# Mutating a helical minibinder against an acidic patch of 3-deoxy-manno-octulosonate cytidylyltransferase

A surface crowded with carboxylates is difficult to bind, because each must give up water and find a new polar partner, while the nonpolar patches between them need a close fit. This was the problem posed by a site on 3-deoxy-manno-octulosonate cytidylyltransferase from Planctomycetota. All structures here were computed, and every binding outcome was inferred from them without measurement.

Target sequence: MPVVGIIPARLQSTRLPNKLLLQETGKPLIQHTFEAVQGAEELDEIVVATDSPEIADVCRGFGATVAMTGECANGTERAARAVETLQGSYDLVVNIQGDEPEIDPHGIDLCVRSLQAQTDCVMSTLANPIRTADQVIDPACVKVVCDGSGKALYFSRAPIPHSRDKTPADVLSDNTGQESSPWLQHIGLYAYRREFLLEFINLPASPLERLEQLEQLRVLQAGRAIHVSVVEHAATGIDTPSDYAAFVQRWKTGSDSR

Starting 94-residue binder: VVDFELPSPDETPAELKRRLERINLELIRERERLRESASGSSADVERQAALERLRREVKRAMFEAQRAIASGSGVADETFENLRRALEEYRDAV

Backbone model:
Amino acid sequence: MPVVGIIPARLQSTRLPNKLLLQETGKPLIQHTFEAVQGAEELDEIVVATDSPEIADVCRGFGATVAMTGECANGTERAARAVETLQGSYDLVVNIQGDEPEIDPHGIDLCVRSLQAQTDCVMSTLANPIRTADQVIDPACVKVVCDGSGKALYFSRAPIPHSRDKTPADVLSDNTGQESSPWLQHIGLYAYRREFLLEFINLPASPLERLEQLEQLRVLQAGRAIHVSVVEHAATGIDTPSDYAAFVQRWKTGSDSR
Amino acid sequence: VVDFELPSPDETPAELKRRLERINLELIRERERLRESASGSSADVERQAALERLRREVKRAMFEAQRAIASGSGVADETFENLRRALEEYRDAV
Repeated sequence: MPVVGIIPARLQSTRLPNKLLLQETGKPLIQHTFEAVQGAEELDEIVVATDSPEIADVCRGFGATVAMTGECANGTERAARAVETLQGSYDLVVNIQGDEPEIDPHGIDLCVRSLQAQTDCVMSTLANPIRTADQVIDPACVKVVCDGSGKALYFSRAPIPHSRDKTPADVLSDNTGQESSPWLQHIGLYAYRREFLLEFINLPASPLERLEQLEQLRVLQAGRAIHVSVVEHAATGIDTPSDYAAFVQRWKTGSDSR
Repeated sequence: VVDFELPSPDETPAELKRRLERINLELIRERERLRESASGSSADVERQAALERLRREVKRAMFEAQRAIASGSGVADETFENLRRALEEYRDAV
């Protein structure tokens, strides 16, 4: 099954203006993401999808293939529109956020391999064990619960599963197994079957999706399955000026230690 | 087997870009064919790993050439020679 990685990119960003083009490291932020994604072995091609001529010119300048799209409501729609414009025939699409300069390419490969193996799933994603009570409670930290085969049962900003008898802090301090946690944090990386991605953008918004502000709940509410693979660690993306400053510092420290 | 011709030093940057795009489609087709024919034996696993290493070298060499074309600096002789070598090694191995 041929696989394409799509990096949807738009110029506007609310909390960090034009963040994909910030270059305090000497490279645009999106170039760091593109280069990290190049480490993946299971992608046959990597494409930046954008409606911005400025982003397109920058990305072509560092050698990326660019698909021009029209205006899109979100990154998932942009990825779907981009894949329709490509000359290659791709069966799987990986949607990769442009603000992930420290994305682990092994996670991309796991996401692809899992979807290839799970023929009854339309999507694949990742999660990692939650180790702190603050993350369990934080509504910005999305939780996922899975069945015994690794299929998502539900995603929520609420602390799922509910701990009836102990607080999350007590459960986590009592849990001596470092590989397990009752709580899984969803990592926003998705692989799709191409045909499903094209169907998905035309599905009506679901009540659960609107209430939780979680797009993947549209998939579950349509009765379709999402496979979830567990990884040990996830890097954080870049959303705020402090996220970007911390990334710049980590990159400078890594460069100096060479 | 793949059926691409190696790039010529006489090609313009635009011609080379189009050739690399066609070669990329052939790499995708050949990778799919090789995976479909894989037996899973230990010898086949080693062959698949060796071909995957050569494919990654081709993709890296193609990326460097595409970057040079996009920058307008022209493709340096060393970059072009690396590209031809990687493509030839891959084509000979499949």

The site centered on the target's Glu41, Glu42, Asp44 and Glu45, flanked by Pro2 and Tyr90 on one side and Gln38, Ile46, Phe62 and Gly63 on the other. The binder met it with its first two helices. Each mutant was made from the running best, initially the starting design, and compared with it. Mutations always refer to the binder.

## N24Q + R35D

With N24Q + R35D, predicted binding was greatly reduced. In the first helix, Asn24 had only grazed the target, whereas Arg35 had formed a salt bridge with the target's Glu42. Aspartate plausibly turned that attraction into repulsion, although no reliable complex emerged to confirm it.

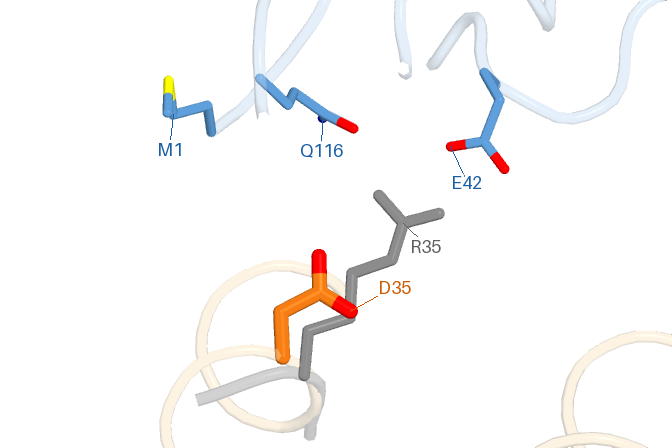
R35D superposed on the earlier pose near Met1, Glu42 and Gln116, with the old side chain gray, the new one orange and target residues blue. These views use one predicted model apiece and draw its polar contacts as dashes; only those that persist from model to model count as bonds in the text.

## R35E + E52P + R55K

R35E + E52P + R55K was computed to be highly unfavorable, and the binder could not be placed with confidence. Position 35 again became acidic, and the second helix's Arg55, which had paired with the target's Asp44, became lysine. Glu52 had made little contact, but proline could have distorted its helix.

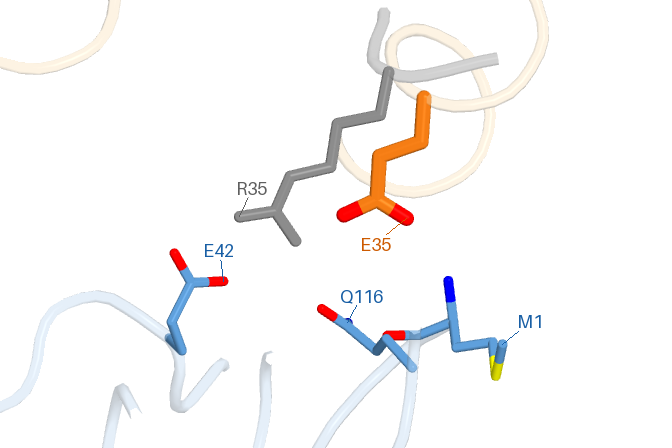
R35E overlaid on the earlier pose beside the target's Met1, Glu42 and Gln116.

## E52A + K59R

The modelled interaction became much weaker with E52A + K59R. Lys59, in the second helix, had bonded to the backbone of the target's Asp44 and paired with Glu45. Arginine kept the charge and alanine removed only a marginal contact, so the contacts did not explain why no dependable pose remained.

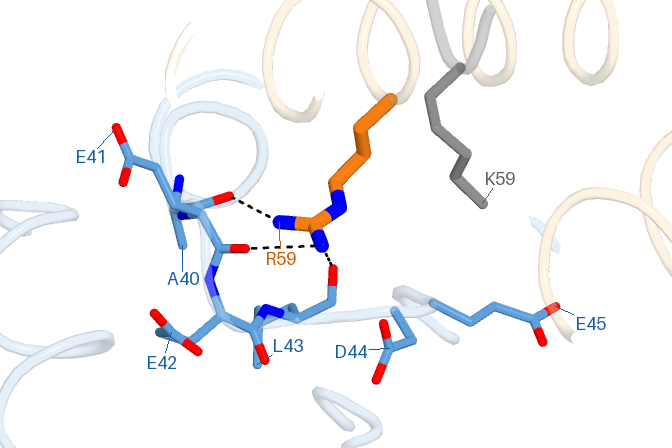
K59R beside the target's stretch from Ala40 to Glu45.

## L25S + R55H

L25S + R55H was predicted to diminish binding sharply, leaving the placement uncertain. Leu25, in the first helix, had merely brushed the target's Gly88. Histidine, shorter than arginine and mostly neutral, probably could not sustain the salt bridge from position 55 to the target's Asp44. The starting design remained the running best.

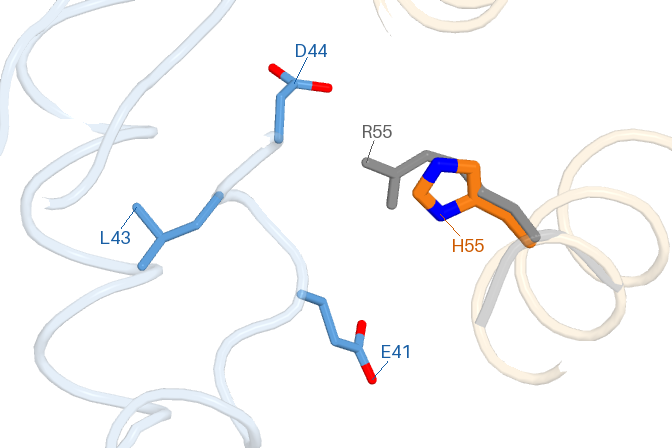
R55H superposed on the earlier pose near the target's Glu41, Leu43 and Asp44.

## M62R + F63W

Predicted binding improved with M62R + F63W, which became the running best. Both positions lay in the second helix. Met62 had lacked a stable partner, but arginine formed a salt bridge with the target's Glu45. Trp63 kept phenylalanine's contacts with the target's Phe34 and Gln38 and exchanged Gly63 for Ile46. Either the added charge or the broader ring could have helped. The binder's Asn24 and Lys59 also gained hydrogen bonds to the target backbone.

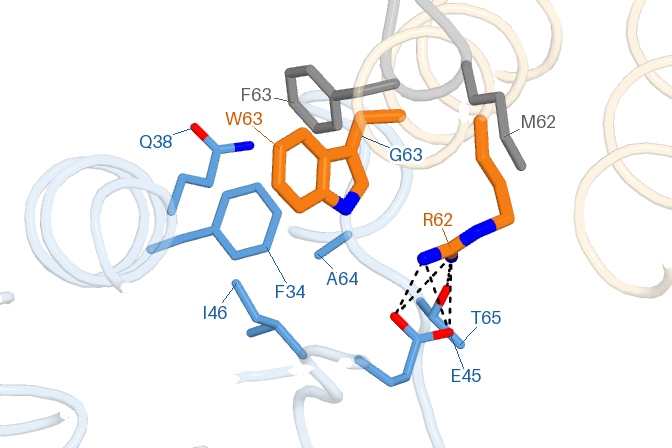
F63W and M62R with the target's Phe34, Gln38, Glu45 and Ile46.

## R35S + W63R + R67A

R35S + W63R + R67A reduced predicted binding, and the binder settled differently. Arg63 bonded to the backbone of the target's Gln38 but lacked tryptophan's contacts with Phe34 and Ile46. Ala67, further along the second helix, lost arginine's contact with the target's Phe62, while position 35 remained marginal. Lost nonpolar packing may have outweighed the new bonds.

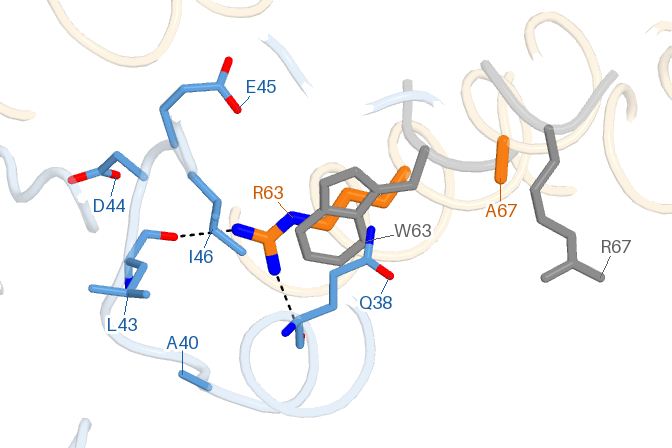
W63R and R67A, with the old binder superposed on the new pose, and the target's Gln38, Glu45 and Ile46.

## K59A + W63Y + Q66R

K59A + W63Y + Q66R proved strongly unfavorable in the calculation, which found no trustworthy complex. Alanine removed Lys59's bond to the backbone of the target's Leu43, tyrosine offered a smaller ring than Trp63, and arginine replaced a glutamine resting against the target's Gly63. Their effects could not be separated.

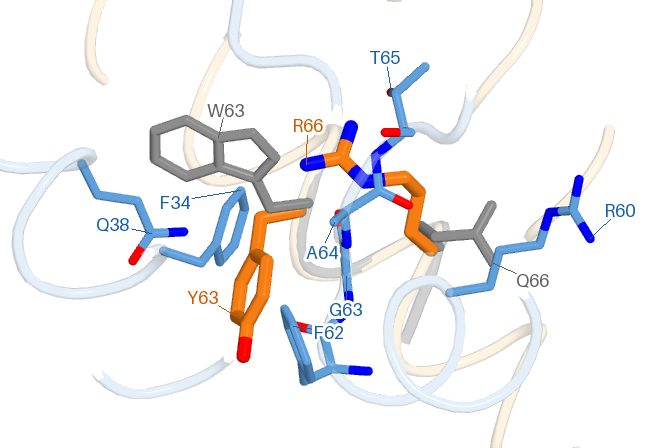
W63Y and Q66R overlaid on the earlier pose near the target's Phe34, Gln38 and Gly63.

## Q66M + R67I

Predicted binding fell steeply with Q66M + R67I, and no convincing pose was found. Gln66 and Arg67 had lain against the target's Gly63 and Phe62, respectively. Greater hydrophobicity did not suffice here, perhaps because the exposed backbone near that glycine offered little for nonpolar side chains to grip.

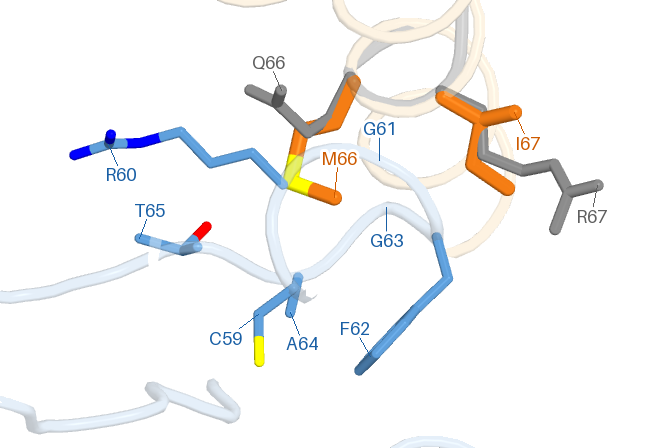
Q66M and R67I superposed on the earlier pose beside the target's Gly61, Phe62 and Gly63.

## N24Q + Q66K

The modelled interaction weakened with N24Q + Q66K. Gln24 preserved asparagine's bond to the backbone of the target's Asp44. Lys66 stayed against the target's Gly63 while adding a salt bridge to Glu45 and a hydrogen bond to Thr65. These apparent gains left the decline unexplained.

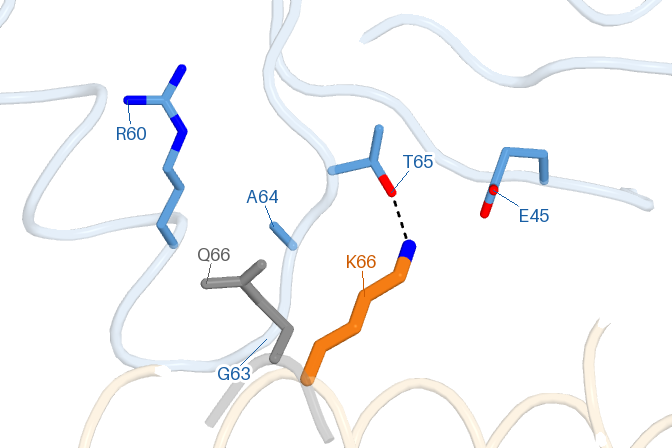
Q66K with the target's Glu45, Gly63 and Thr65.

## I28V + R67F

I28V + R67F greatly diminished predicted binding and left the binder without a reliable position. Valine shortened a first-helix side chain that had touched the target's Pro2 and Asp44. Phenylalanine put a rigid ring where flexible Arg67 had met the target's Phe62, and may have fitted poorly there.

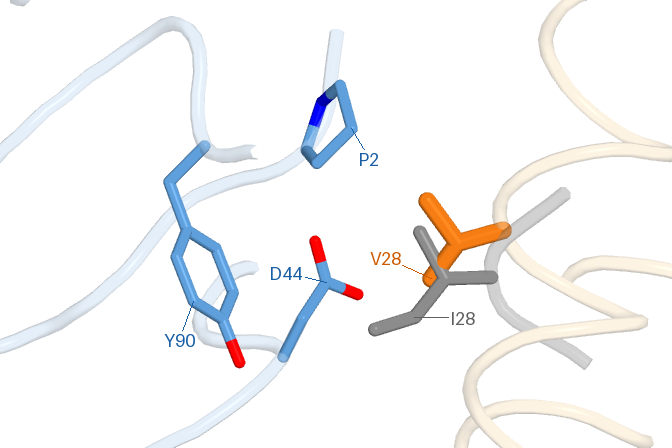
I28V near the target's Pro2, Asp44 and Tyr90.

## I28F + R31N

I28F + R31N was computed to be very unfavorable, with no credible docking. Arg31, in the first helix, had formed a salt bridge with the target's Asp44, which short, neutral asparagine could not reproduce. Phe28 may also have crowded the target's Pro2. The running best still carried only M62R + F63W.

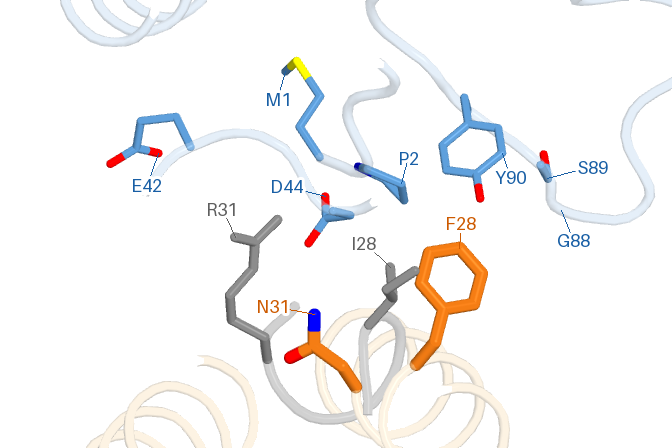
I28F and R31N near the target's Pro2, Glu42, Asp44 and Tyr90.

## K59V + R67A

K59V + R67A was predicted to boost binding substantially and became the running best. Val59 gave up the bond to the target's Leu43 backbone, and Ala67 only skimmed Phe62 and Gly63. The binder repositioned, however, bringing Ile28 against the target's Tyr90 and letting Arg31 bond to the Glu42 backbone, although Trp63 left Phe34 and Asn24 lost its backbone bond. Trimming two long side chains may have allowed better seating. R67A had also appeared in a weaker mutant, so it did not guarantee a gain.

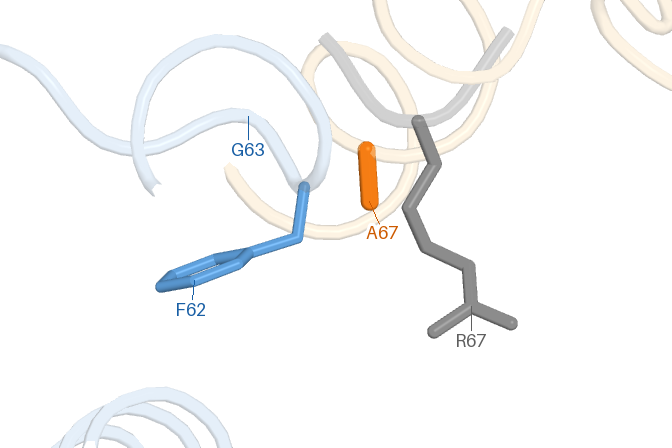
R67A beside the target's Phe62 and Gly63, with the old binder overlaid on the new pose.

## E52P + R62F

The modelled interaction was far weaker with E52P + R62F, and its geometry was uncertain. Arg62 had bonded to the backbone of the target's Asp44 and paired with Glu45, and phenylalanine could do neither. Proline removed an acid lying near the target's Glu42, but at a possible cost to the helix.

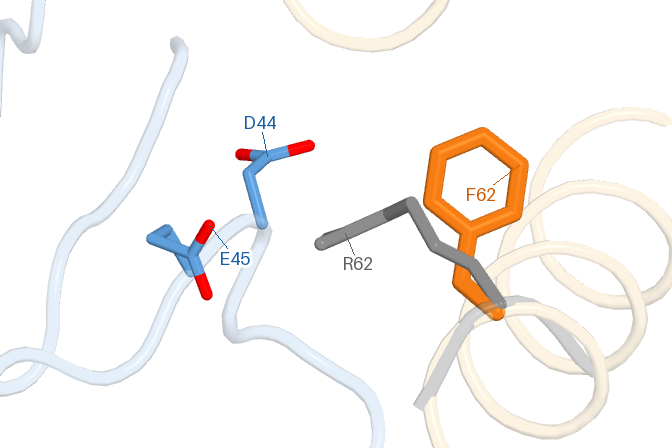
R62F superposed on the earlier pose beside the target's Asp44 and Glu45.

## N24Q + I28V + E88R

N24Q + I28V + E88R improved predicted binding, and all three mutations were carried forward. The longer Gln24 reached the backbone of the target's Asp44, which asparagine now only grazed. Val28 retained the target's Pro2 and Tyr90 but released Asp44. Position 88, in the third helix, made no lasting contact before or after, although its charge reversal might have suited the acidic target. N24Q and I28V had each appeared in weaker mutants, suggesting that context mattered.

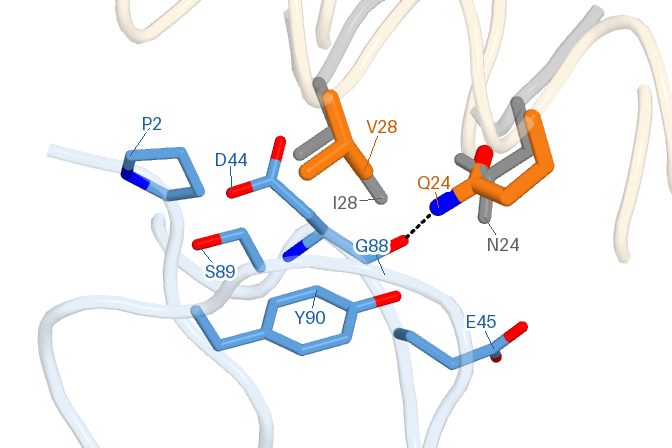
I28V and N24Q with the target's Pro2, Asp44, Glu45 and Tyr90.

## L25N + R31F

Predicted binding was greatly reduced by L25N + R31F. Leu25 had rested on the target's Gln87, while Arg31 had paired with Glu42 and Asp44 and bonded to the backbones of Met1 and Glu42. Neither replacement held a contact, and Val28 lost the target's Tyr90. Dismantling the arginine's network was the likelier cause.

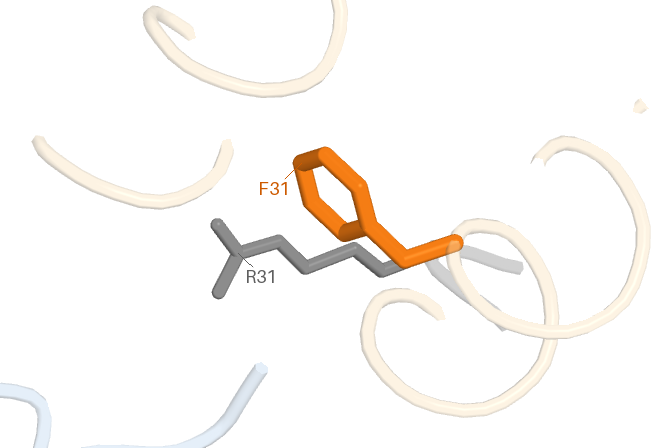
R31F with the old binder superposed on the new pose, where no target residue was near enough to draw.

## R35L + R55H + W63L

R35L + R55H + W63L weakened the modelled interaction severely, and no secure pose survived. Arg35 had touched the target's Met1, and Arg55 had engaged Asp44 and the Glu41 backbone. Trp63 had covered the target's Gln38, Glu45 and Ile46 while hydrogen bonding to Glu45. Leucine offered neither that breadth nor a side-chain donor, though any of these changes could have contributed.

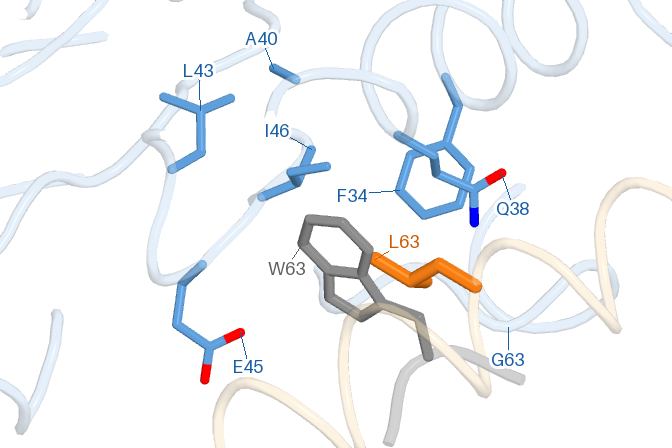
W63L with the target's Gln38, Glu45 and Ile46.

## R60K + A70P

R60K + A70P was predicted to diminish binding greatly. Lys60, in the second helix, did not keep arginine's salt bridge with the target's Glu41. Pro70 met the target's Gly61, which alanine had only brushed, but may have strained the helix. The binder's Arg55 and Arg62 also lost bonds to the target backbone.

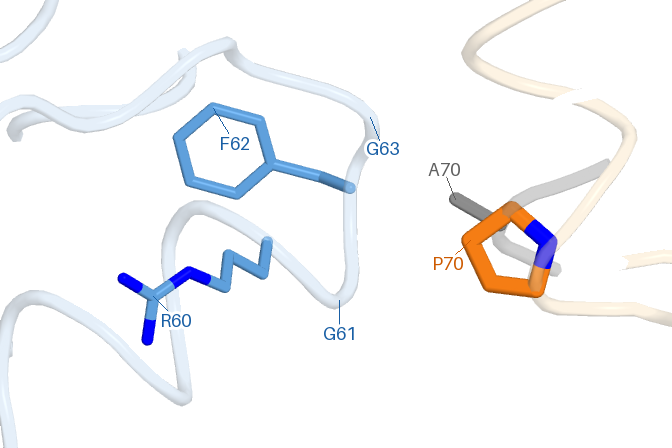
A70P beside the target's Arg60, Gly61, Phe62 and Gly63.

## What the target wanted from a binder

The overall best design carried N24Q + I28V + K59V + M62R + F63W + R67A + E88R. Its interface was modelled with confidence, and its predicted binding far exceeded that of the start.

Final sequence: VVDFELPSPDETPAELKRRLERIQLELVRERERLRESASGSSADVERQAALERLRREVVRARWEAQAAIASGSGVADETFENLRRALREYRDAV

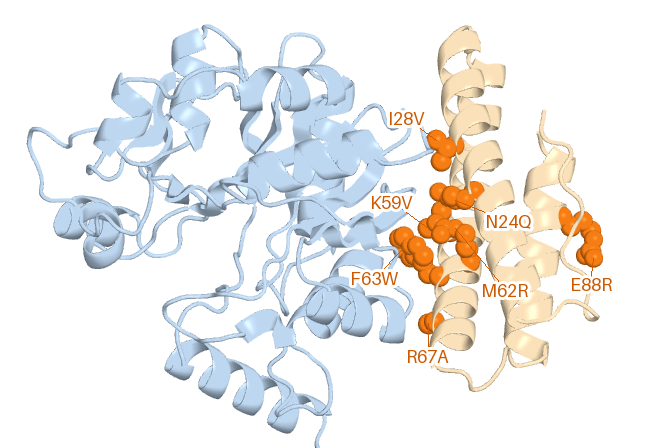
The final complex, with the target pale blue, the binder pale orange and side chains differing from the start as orange spheres.

The predictions favored arginines arrayed along the acidic stretch, where guanidinium groups could engage both carboxylates and backbone carbonyls. The binder's Arg31 served the target's Glu42 and Asp44, Arg55 served Asp44, Arg56 served Glu42, Arg60 served Glu41, and Arg62 served Glu45. Around these, the favored design placed tryptophan at 63 over the target's Gln38 and Ile46, a compact aliphatic residue at 28 against Pro2 and Tyr90, leucine at 25 on Gln87, and an amide at 24 reaching the Asp44 backbone. Valine at 59 and alanine at 67 were favored as a pair.

The predictions disfavored mutants with helical prolines, acids at 35, large hydrophobes at 67, or replacements for Trp63, Gln66 or the arginines at 31, 55, 60 and 62. Because mutations always came in groups, these preferences remained inferences. Positive charge alone was not enough, as mutants exchanging arginine for lysine or adding a cation at 66 also had reduced predicted binding.